The target is an S1 RNA-binding domain-containing protein from Mycoplasmatota.

Target sequence: MKNGDIVTGKVKSINKNYFWVDLPNDYQGVVFIQEVSDYYIKNLSEMFVLGDEIKLKVLSVSHRNKKASLSFKAIRPKYLKIPFTYKINETKNGFENLFQHAKKEVEKWRK

Starting nanobody, numbered sequentially along the chain: QVQLVESGGGLVQPGRSLRLSCAASGYTLSDGILAWYRQAPGKQRELVASIDFNGRTYYADSVKGRFTISRDNGKNTVYLQMNSLKPEDTAVYYCNVELDGYWGQGTQVTVSS

Computed backbone of the complex, before any changes:
């Protein structure tokens, strides 16, 4: 598991400011509320339920401690105020950005 | 035996600054996801700021633009720079290592004219 990977986490604990997930190979992860949505969230427990399996993007990881910081919104354009991402070096890998100045309403980023 | 010790709290006038420190022993802070929480009397403990392994930071809306979390791996210490303090910032401030459940004893910050 490395930064940028998409992993599936199983929701273990939910509180006001974050939720925790169990990850493969005995890793644990945290998703801070700011990484759930760029928009206001009234209550995380209305969005997530204990035991949910959720795809998340790895933002940072410590292999020594088996801990990760994760993002829910990073792979879900509807939770981003700027849903298109510029990828200077990843255009050849099937993700497009770069010369789009106008906002596009395209769901292809979720794959 | 992990210990987190907060310092730098005190009584200050509104508009002034304080810098909180949290020194760790028995734990290498560069391995942790670090946070500052605060709890005012009669209120729930709330997240103020956090910093992850890459230095990505998160702030409560009530402190964004005024508070800055940072760390010094060489001193094994995490900081909270608090500028433009307001009476509503009055609380006990705790440092915390997320997921590992380590907490300091807290340091009082009182903002009063």
């Amino acid at each position: 598991m490395k930064n940028g990977d998409i992993v599936t986490g199983k929701v273990k604990s939910i509180n006001k400011n974050y939720f925790w997930v169990d990850l493969p190979n005995d890793y644990q992860g945290v998703v801070f509320i700011q990484e759930v949505s760029d928009y206001y969230i009234k209550n995380l427990s209305e969005m997530f339920v204990l035991g949910d399996e959720i795809k998340l993007k790895v933002l940072s990881v410590s292999h020594r401690n088996k801990k990760a910081s994760l993002s829910f919104k990073a792979i879900r354009p509807k939770y981003l105020k700027i849903p298109f991402t510029y990828k200077i070096n990843e255009t050849k890998n099937g993700f497009e950005n770069l010369f789009q100045h106008a906002k596009k309403e395209v769901e292809k980023w979720r794959k | 035996q992990v210990q987190l010790v907060e310092s730098g709290g005190g009584l200050v006038q509104p508009g002034r600054s304080l810098r909180l420190s949290c020194a760790a022993s028995g734990y290498t802070l560069s391995d942790g996801i670090l946070a500052w929480y605060r709890q005012a009397p009669g209120k729930q403990r709330e997240l103020v700021a956090s910093i992850d392994f890459n230095g990505r930071t998160y702030y409560a809306d009530s402190v964004k633009g005024r508070f800055t979390i940072s760390r010094d791996n060489g001193k094994n210490t995490v900081y909270l720079q608090m500028n433009s303090l307001k009476p509503e910032d009055t609380a006990v401030y705790y440092c915390n290592v997320e997921l590992d459940g380590y907490w300091g004893q807290g340091t009082q910050v009182t903002v009063s004219s």

All structures here are models, and whether a change strengthened, weakened or preserved binding was computed, not measured.

## Mutant 1: Y58S

The binder's Y58, in CDR2, lay against target F32, Q34 and E35 and hydrogen-bonded to E35. Serine brought a large predicted loss, and the starting design remained the current lead. No reliable binding arrangement emerged, probably because serine kept a hydroxyl but lacked the ring's surface and reach.

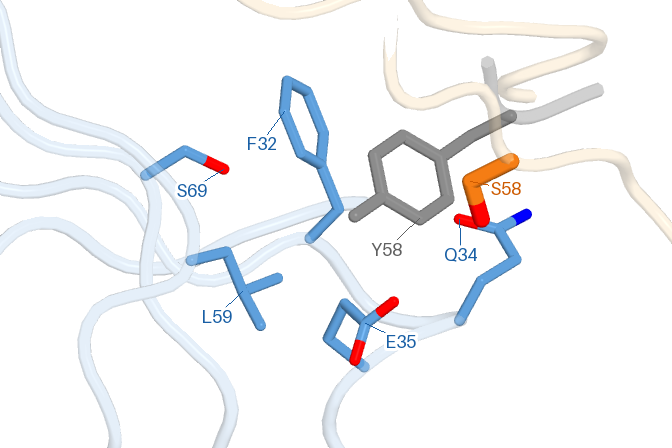
Y58S near target F32, Q34 and E35, with the old side chain gray, the new one orange and target residues blue. Dashes in these pictures mark polar contacts in a single prediction; the text goes by what most predictions agree on, which may be fewer bonds.

## Mutant 2: N54G

In CDR2, N54 touched target S60 and hydrogen-bonded to the backbone of target L59. The mutant scored above the start and became the current lead. Glycine only grazed S60, while the binder's E98 gained a hydrogen bond to target Y18 and its I33 and L99 each shed some packing. Glycine's backbone freedom may have suited this loop better than the asparagine contact did.

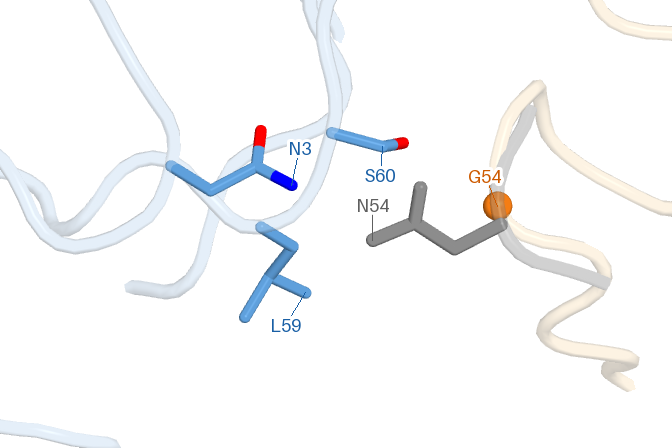
N54G beside target L59 and S60.

## Mutant 3: I33P/S50D/F53L

I33 in CDR1 touched target V30 and F32, and S50 in CDR2 also met F32. Nearby, the binder's F53 covered target S60, V61, S62, K67 and A68. The mutant scored far below the current lead and could not be placed with confidence. A constrained proline backbone, a charge beside F32 or the missing aromatic ring could each have been responsible.

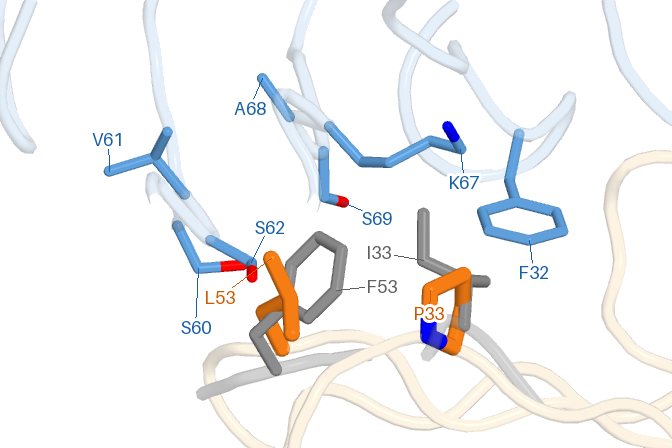
F53L and I33P overlaid on the current lead's pose, near target F32, S60 to S62 and K67 to S69.

## Mutant 4: Y58W/Y59L/L99Y

In CDR2, Y58 held its site on target F32, Q34 and E35, and the backbone of Y59 bonded to Q34. L99 in CDR3 touched target W20, Q28 and K67. Together the substitutions gave a predicted loss. W58 kept the old contacts and added target L59, Y99 added a hydrogen bond to target K12, and the binder's new L59 hardly reached Q34. The lost backbone bond may have outweighed the additions, though no substitution was isolated.

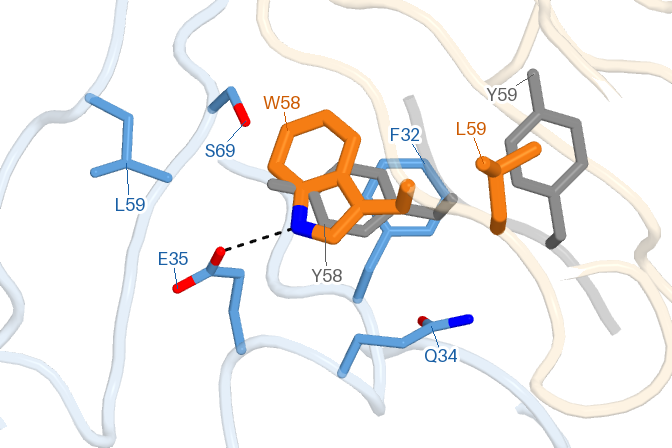
Y58W and Y59L near target F32, Q34, E35 and L59.

## Mutant 5: D31S

D31 in CDR1 formed a salt bridge with target R64 and met target N65 through packing and a backbone hydrogen bond. With serine, the design scored below the current lead. The backbone bonded to target S62 and N65, but contact with R64 was gone, suggesting that serine was too short to engage the arginine.

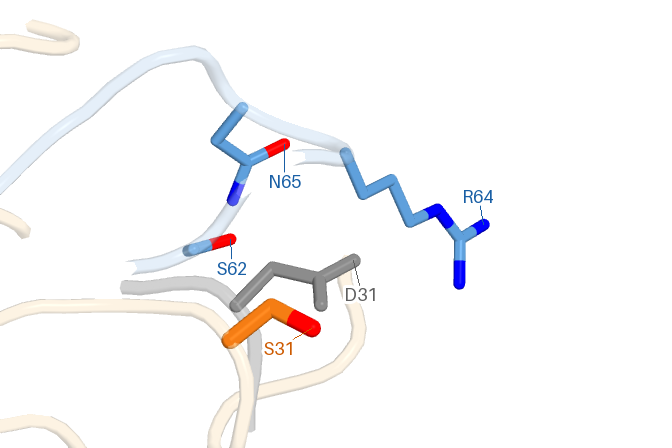
D31S beside target S62, R64 and N65.

## Mutant 6: D52E/G54E/R56F

All these positions were in CDR2: D52 hydrogen-bonded to target S60 and S69, G54 brushed S60, and R56 rested on target L59. The predicted loss was large, with no dependable pose. A longer acid at 52 may have overshot the serines, but crowding at 54 or the loss of arginine could also have contributed.

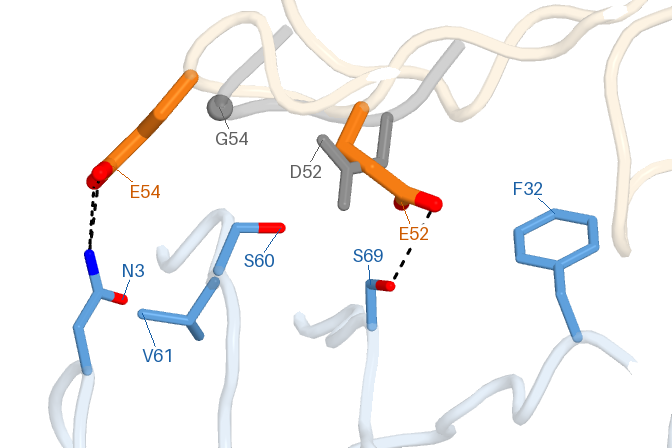
D52E and G54E near target F32, S60, V61 and S69.

## Mutant 7: D31E/F53W/D100K

The binder's D31 paired with target R64, and F53 lay across the target strands around S60 and K67. D100 in CDR3 bonded to target N65 and formed a salt bridge with K67. This combination scored far below the current lead, and its placement was uncertain. Lysine facing K67 could have been repulsive, although the longer acid and larger ring were also possible causes.

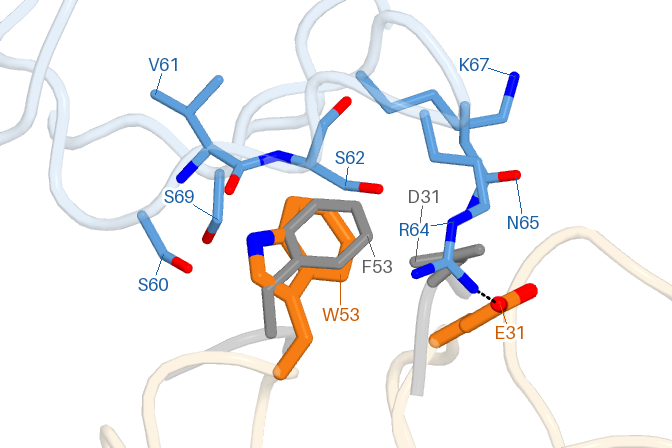
F53W and D31E near target S60 to S62, R64, N65 and K67.

## Mutant 8: I33L/T57A/G101E

The binder's I33 touched target V30 and F32, while T57 in CDR2 and G101 in CDR3 had no consistent target contact. A large predicted gain made this mutant the current lead, with all its substitutions carried forward alongside N54G.

L33 additionally reached target W20, E101 formed a salt bridge with target K67, and A57 stayed out of contact. The binder's F53 gained target S69, the G54 backbone bonded to target S60, and E98 traded target Y18 for N65. Better hydrophobic fit, the added charge pair or the broader resettling could have helped, but their shares were not separated.

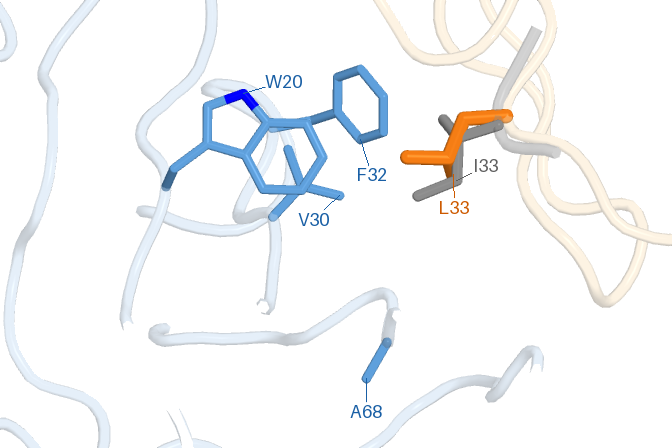
I33L among target W20, V30 and F32.

## Mutant 9: D52Y

The binder's D52 hydrogen-bonded to target S60 and S69 and sat snugly against S69. Tyrosine alone produced a large predicted loss and left no credible pose. Its ring probably could neither fit this small polar site nor reproduce the carboxylate's bonds to both serines.

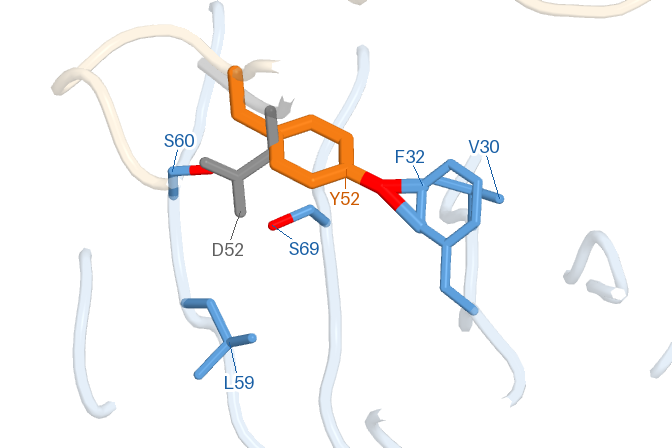
D52Y near target F32, S60 and S69.

## Mutant 10: F53W

The binder's F53 now spanned target S60 to S62 and K67 to S69. The tryptophan mutant scored below the current lead. W53 lost S60 and V61, the binder's Y27 lost its bond to target N65, and L33 drew away from target W20 and V30. The fused rings seemed to fit the strand surface less well than a single ring.

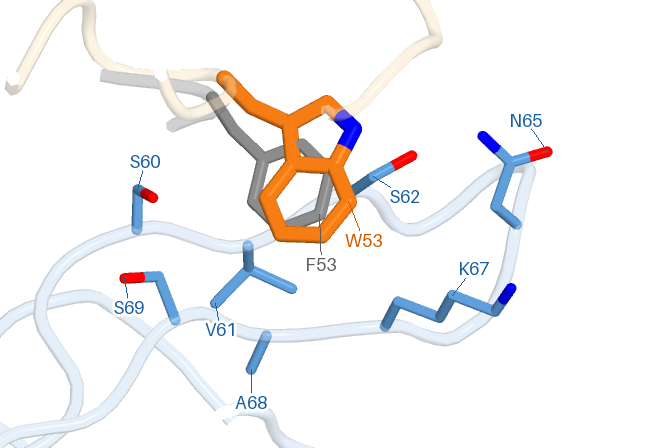
F53W against target S60 to S62 and K67 to S69.

## Mutant 11: L33K/D52W/E98R

The binder's L33 touched target W20, V30 and F32, and D52 bridged target S60 and S69. E98 in CDR3 bonded to target N65 and paired with K67. A large predicted loss followed, without a trustworthy model of the complex. Each substitution was a plausible cause: a charge on a hydrophobic patch, bulk between the serines, and arginine facing lysine.

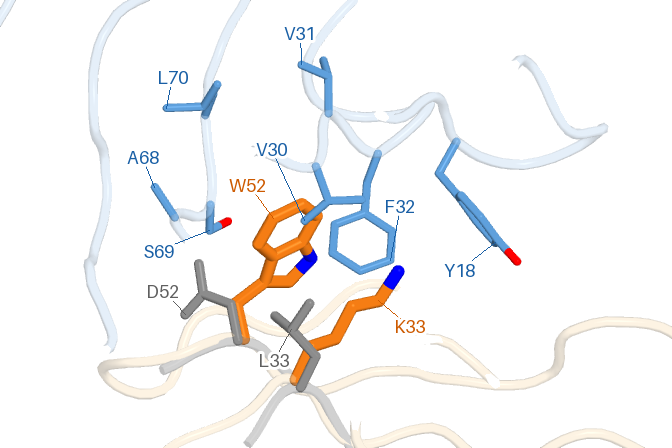
D52W and L33K superimposed on the current lead's pose, near target V30, F32 and S69.

## Mutant 12: D31L

The binder's D31 made a salt bridge with target R64 and backbone bonds to target S62 and N65. Leucine scored about level with the current lead and was not adopted. It kept both backbone bonds and lay against R64. Read alongside D31S, made on an earlier lead, this suggested that contact with the arginine mattered more than a negative charge.

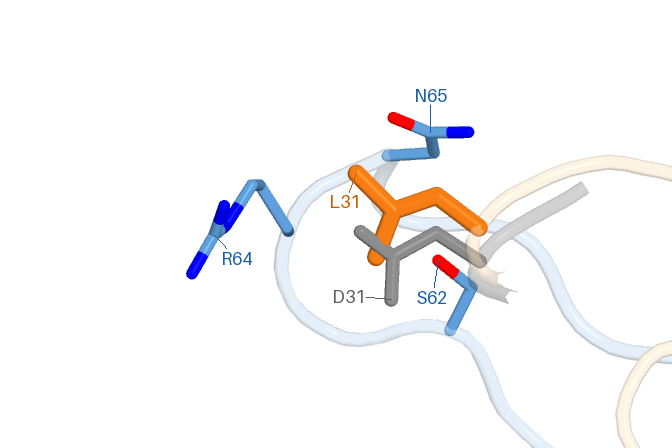
D31L beside target S62, R64 and N65.

## Mutant 13: D52N/F53T/Y58S

In CDR2, D52 bonded to target S60 and S69, F53 covered the adjoining strands, and Y58 met target F32, Q34 and E35. The mutant fell far below the current lead and had no well-defined pose. Y58S alone had already caused a large predicted loss, so little could be concluded about asparagine at 52 or threonine at 53.

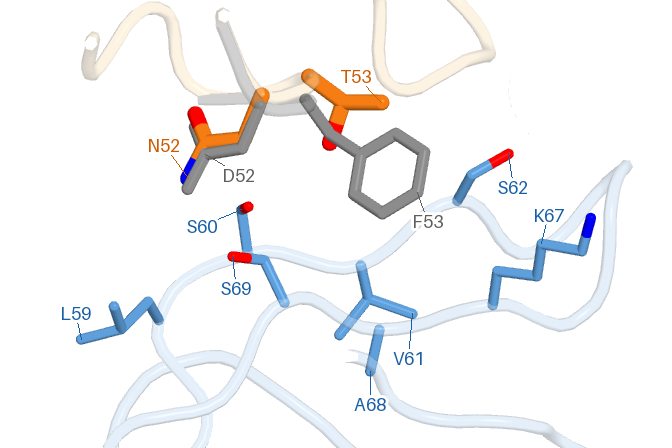
F53T and D52N overlaid on the current lead's pose, near target S60 to S62 and K67 to S69.

## Mutant 14: G32H/S50I/D100L

G32 in CDR1 grazed target N65, the binder's S50 touched target F32, and its D100 now hydrogen-bonded to target Y18. The outcome was a large predicted loss. H32 and I50 kept similar contacts, but L100 had no stable partner. The binder's Y27 and G54 also lost their bonds to target N65 and S60, and F53 left target V61. Added bulk may have shifted the loops, compounding the lost Y18 bond.

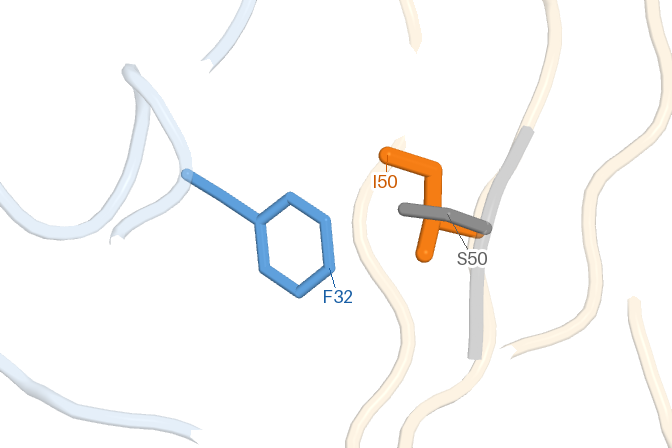
S50I beside target F32.

## Mutant 15: E101T

E101 in CDR3 formed a salt bridge with target K67. Threonine left predicted binding essentially unchanged, and the current lead kept glutamate. T101 made no lasting contact, so the bridge appeared dispensable, perhaps because the binder's E98 also paired with K67. That made the bridge an unlikely sole explanation for mutant 8's gain.

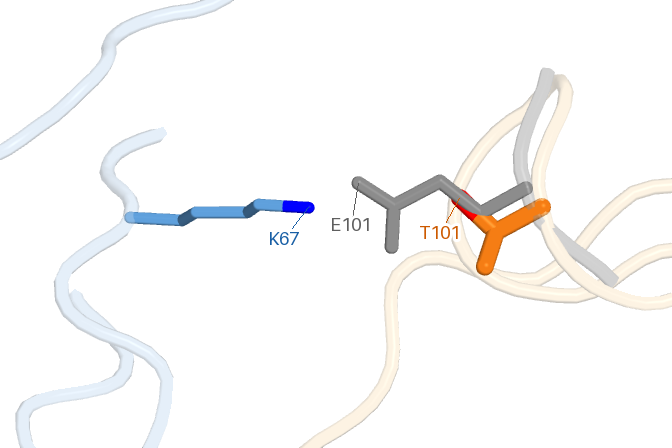
E101T near target K67.

## Mutant 16: D52S

The binder's D52 linked target S60 and S69 through hydrogen bonds. Serine scored far below the current lead and yielded no convincing pose. Since both a smaller and a larger residue had given large predicted losses on their own, the site probably depended on aspartate's particular reach and hydrogen-bond acceptors.

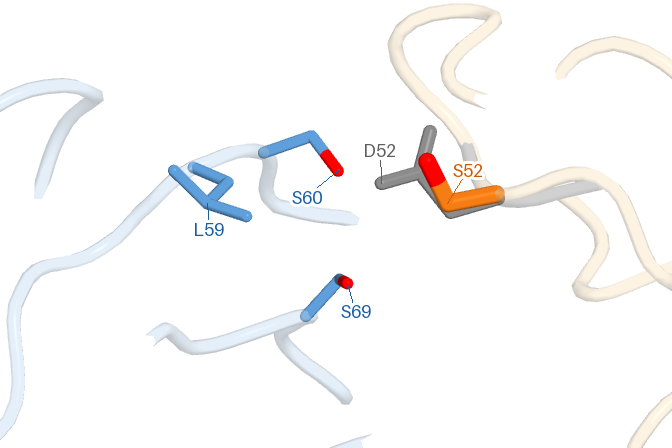
D52S near target L59, S60 and S69.

## Mutant 17: L33F/G54T/A57T

The binder's L33 rested on target W20, V30 and F32, the G54 backbone bonded to target S60, and A57 had no regular partner. These substitutions brought a large predicted loss. F33 extended to target S69, while the binder's D52 and F53 both lost that residue. T54 touched S60 without the backbone bond, and T57 stayed clear of the target. The new ring may have displaced D52, though replacing glycine could also have disturbed CDR2.

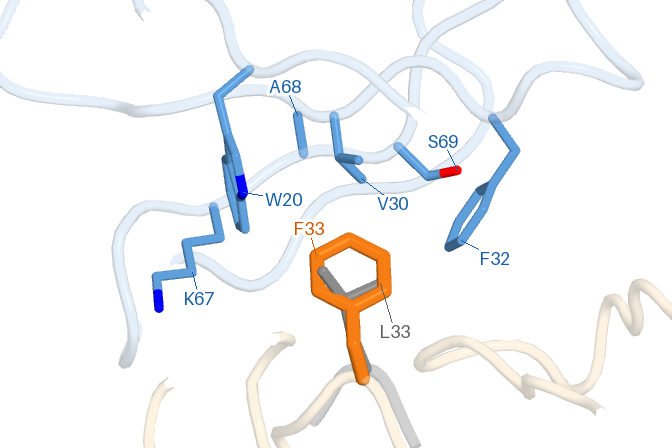
L33F near target W20, V30, F32 and S69.

## Mutant 18: F53Y

F53 in CDR2 lay over target S60 to S62 and K67 to S69. Tyrosine gave a predicted gain, and this mutant became the current lead. Y53 kept all those contacts except S69, including the S60 and V61 packing that tryptophan had lost, while the binder's L33 released target W20 and V30. No new hydrogen bond appeared, so the contacts did not explain the gain.

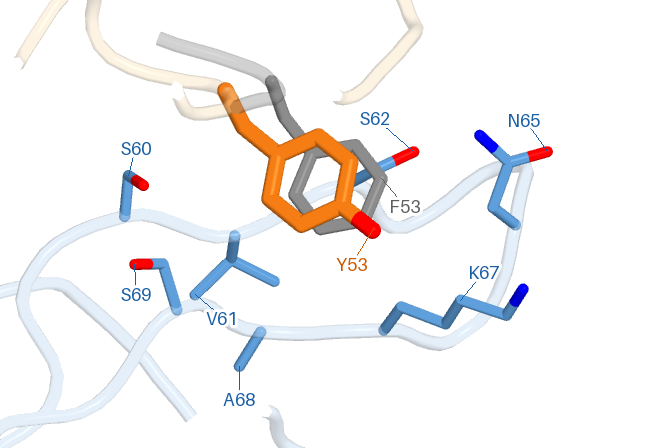
F53Y against target S60 to S62 and K67 to S69.

## Mutant 19: G32A

G32 in CDR1 made only glancing contact with target N65. Alanine scored about the same as the current lead and was not kept. It touched N65 just as lightly, suggesting that a methyl group was tolerated but added nothing.

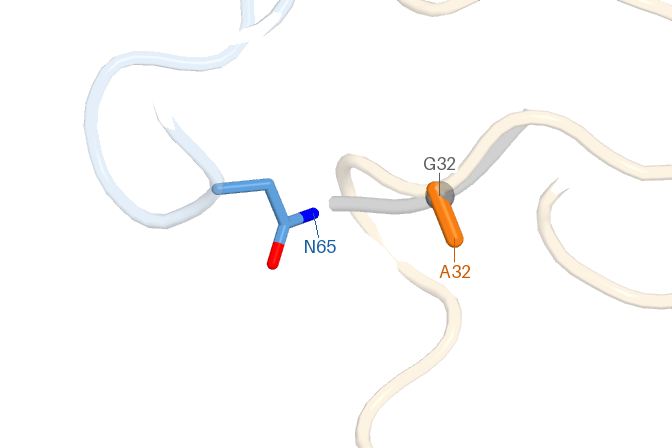
G32A beside target N65.

## What the predictions favor

The best design was mutant 18, carrying I33L/F53Y/N54G/T57A/G101E. It scored far above the start, and its interface was predicted with confidence.

Final sequence: QVQLVESGGGLVQPGRSLRLSCAASGYTLSDGLLAWYRQAPGKQRELVASIDYGGRAYYADSVKGRFTISRDNGKNTVYLQMNSLKPEDTAVYYCNVELDEYWGQGTQVTVSS

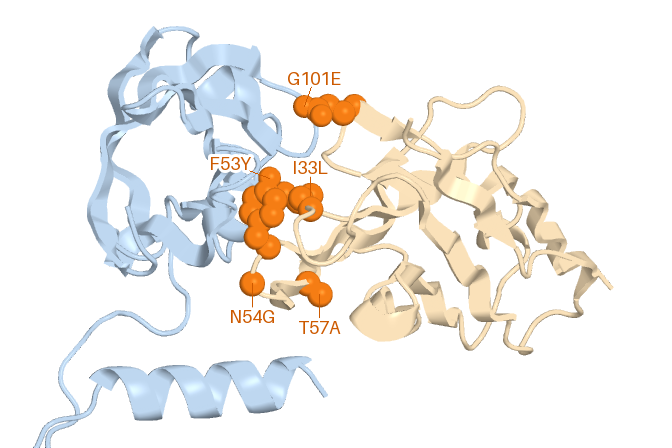
The final complex, with the target pale blue, the binder pale orange and side chains that differ from the start shown as orange spheres.

The predictions placed the core of the interface in CDR2. They favored aspartate at binder position 52 between target S60 and S69, and tyrosine at 58 over target F32, Q34 and E35. Position 53 preferred a single aromatic ring on the target's strands, with tyrosine above phenylalanine and phenylalanine above tryptophan. At 54, glycine was favored over asparagine.

In CDR1, position 31 appeared to need a side chain that reached target R64, either aspartate or leucine. Leucine at 33 against target F32 belonged to the largest predicted gain, though it was never tested alone. In the final model's CDR3, L99 touched target Y18, W20 and F32, D100 bonded to Y18, and E98 and E101 paired with target K67, the E101 bridge apparently being optional.

The clearest things to avoid were serine or tyrosine at binder position 52, serine at 58 or 31, and tryptophan at 53. Positive charges facing target K67 and extra bulk at binder positions 32, 33, 50 and 54 also accompanied large predicted losses, but only in combinations, so those cautions were less certain.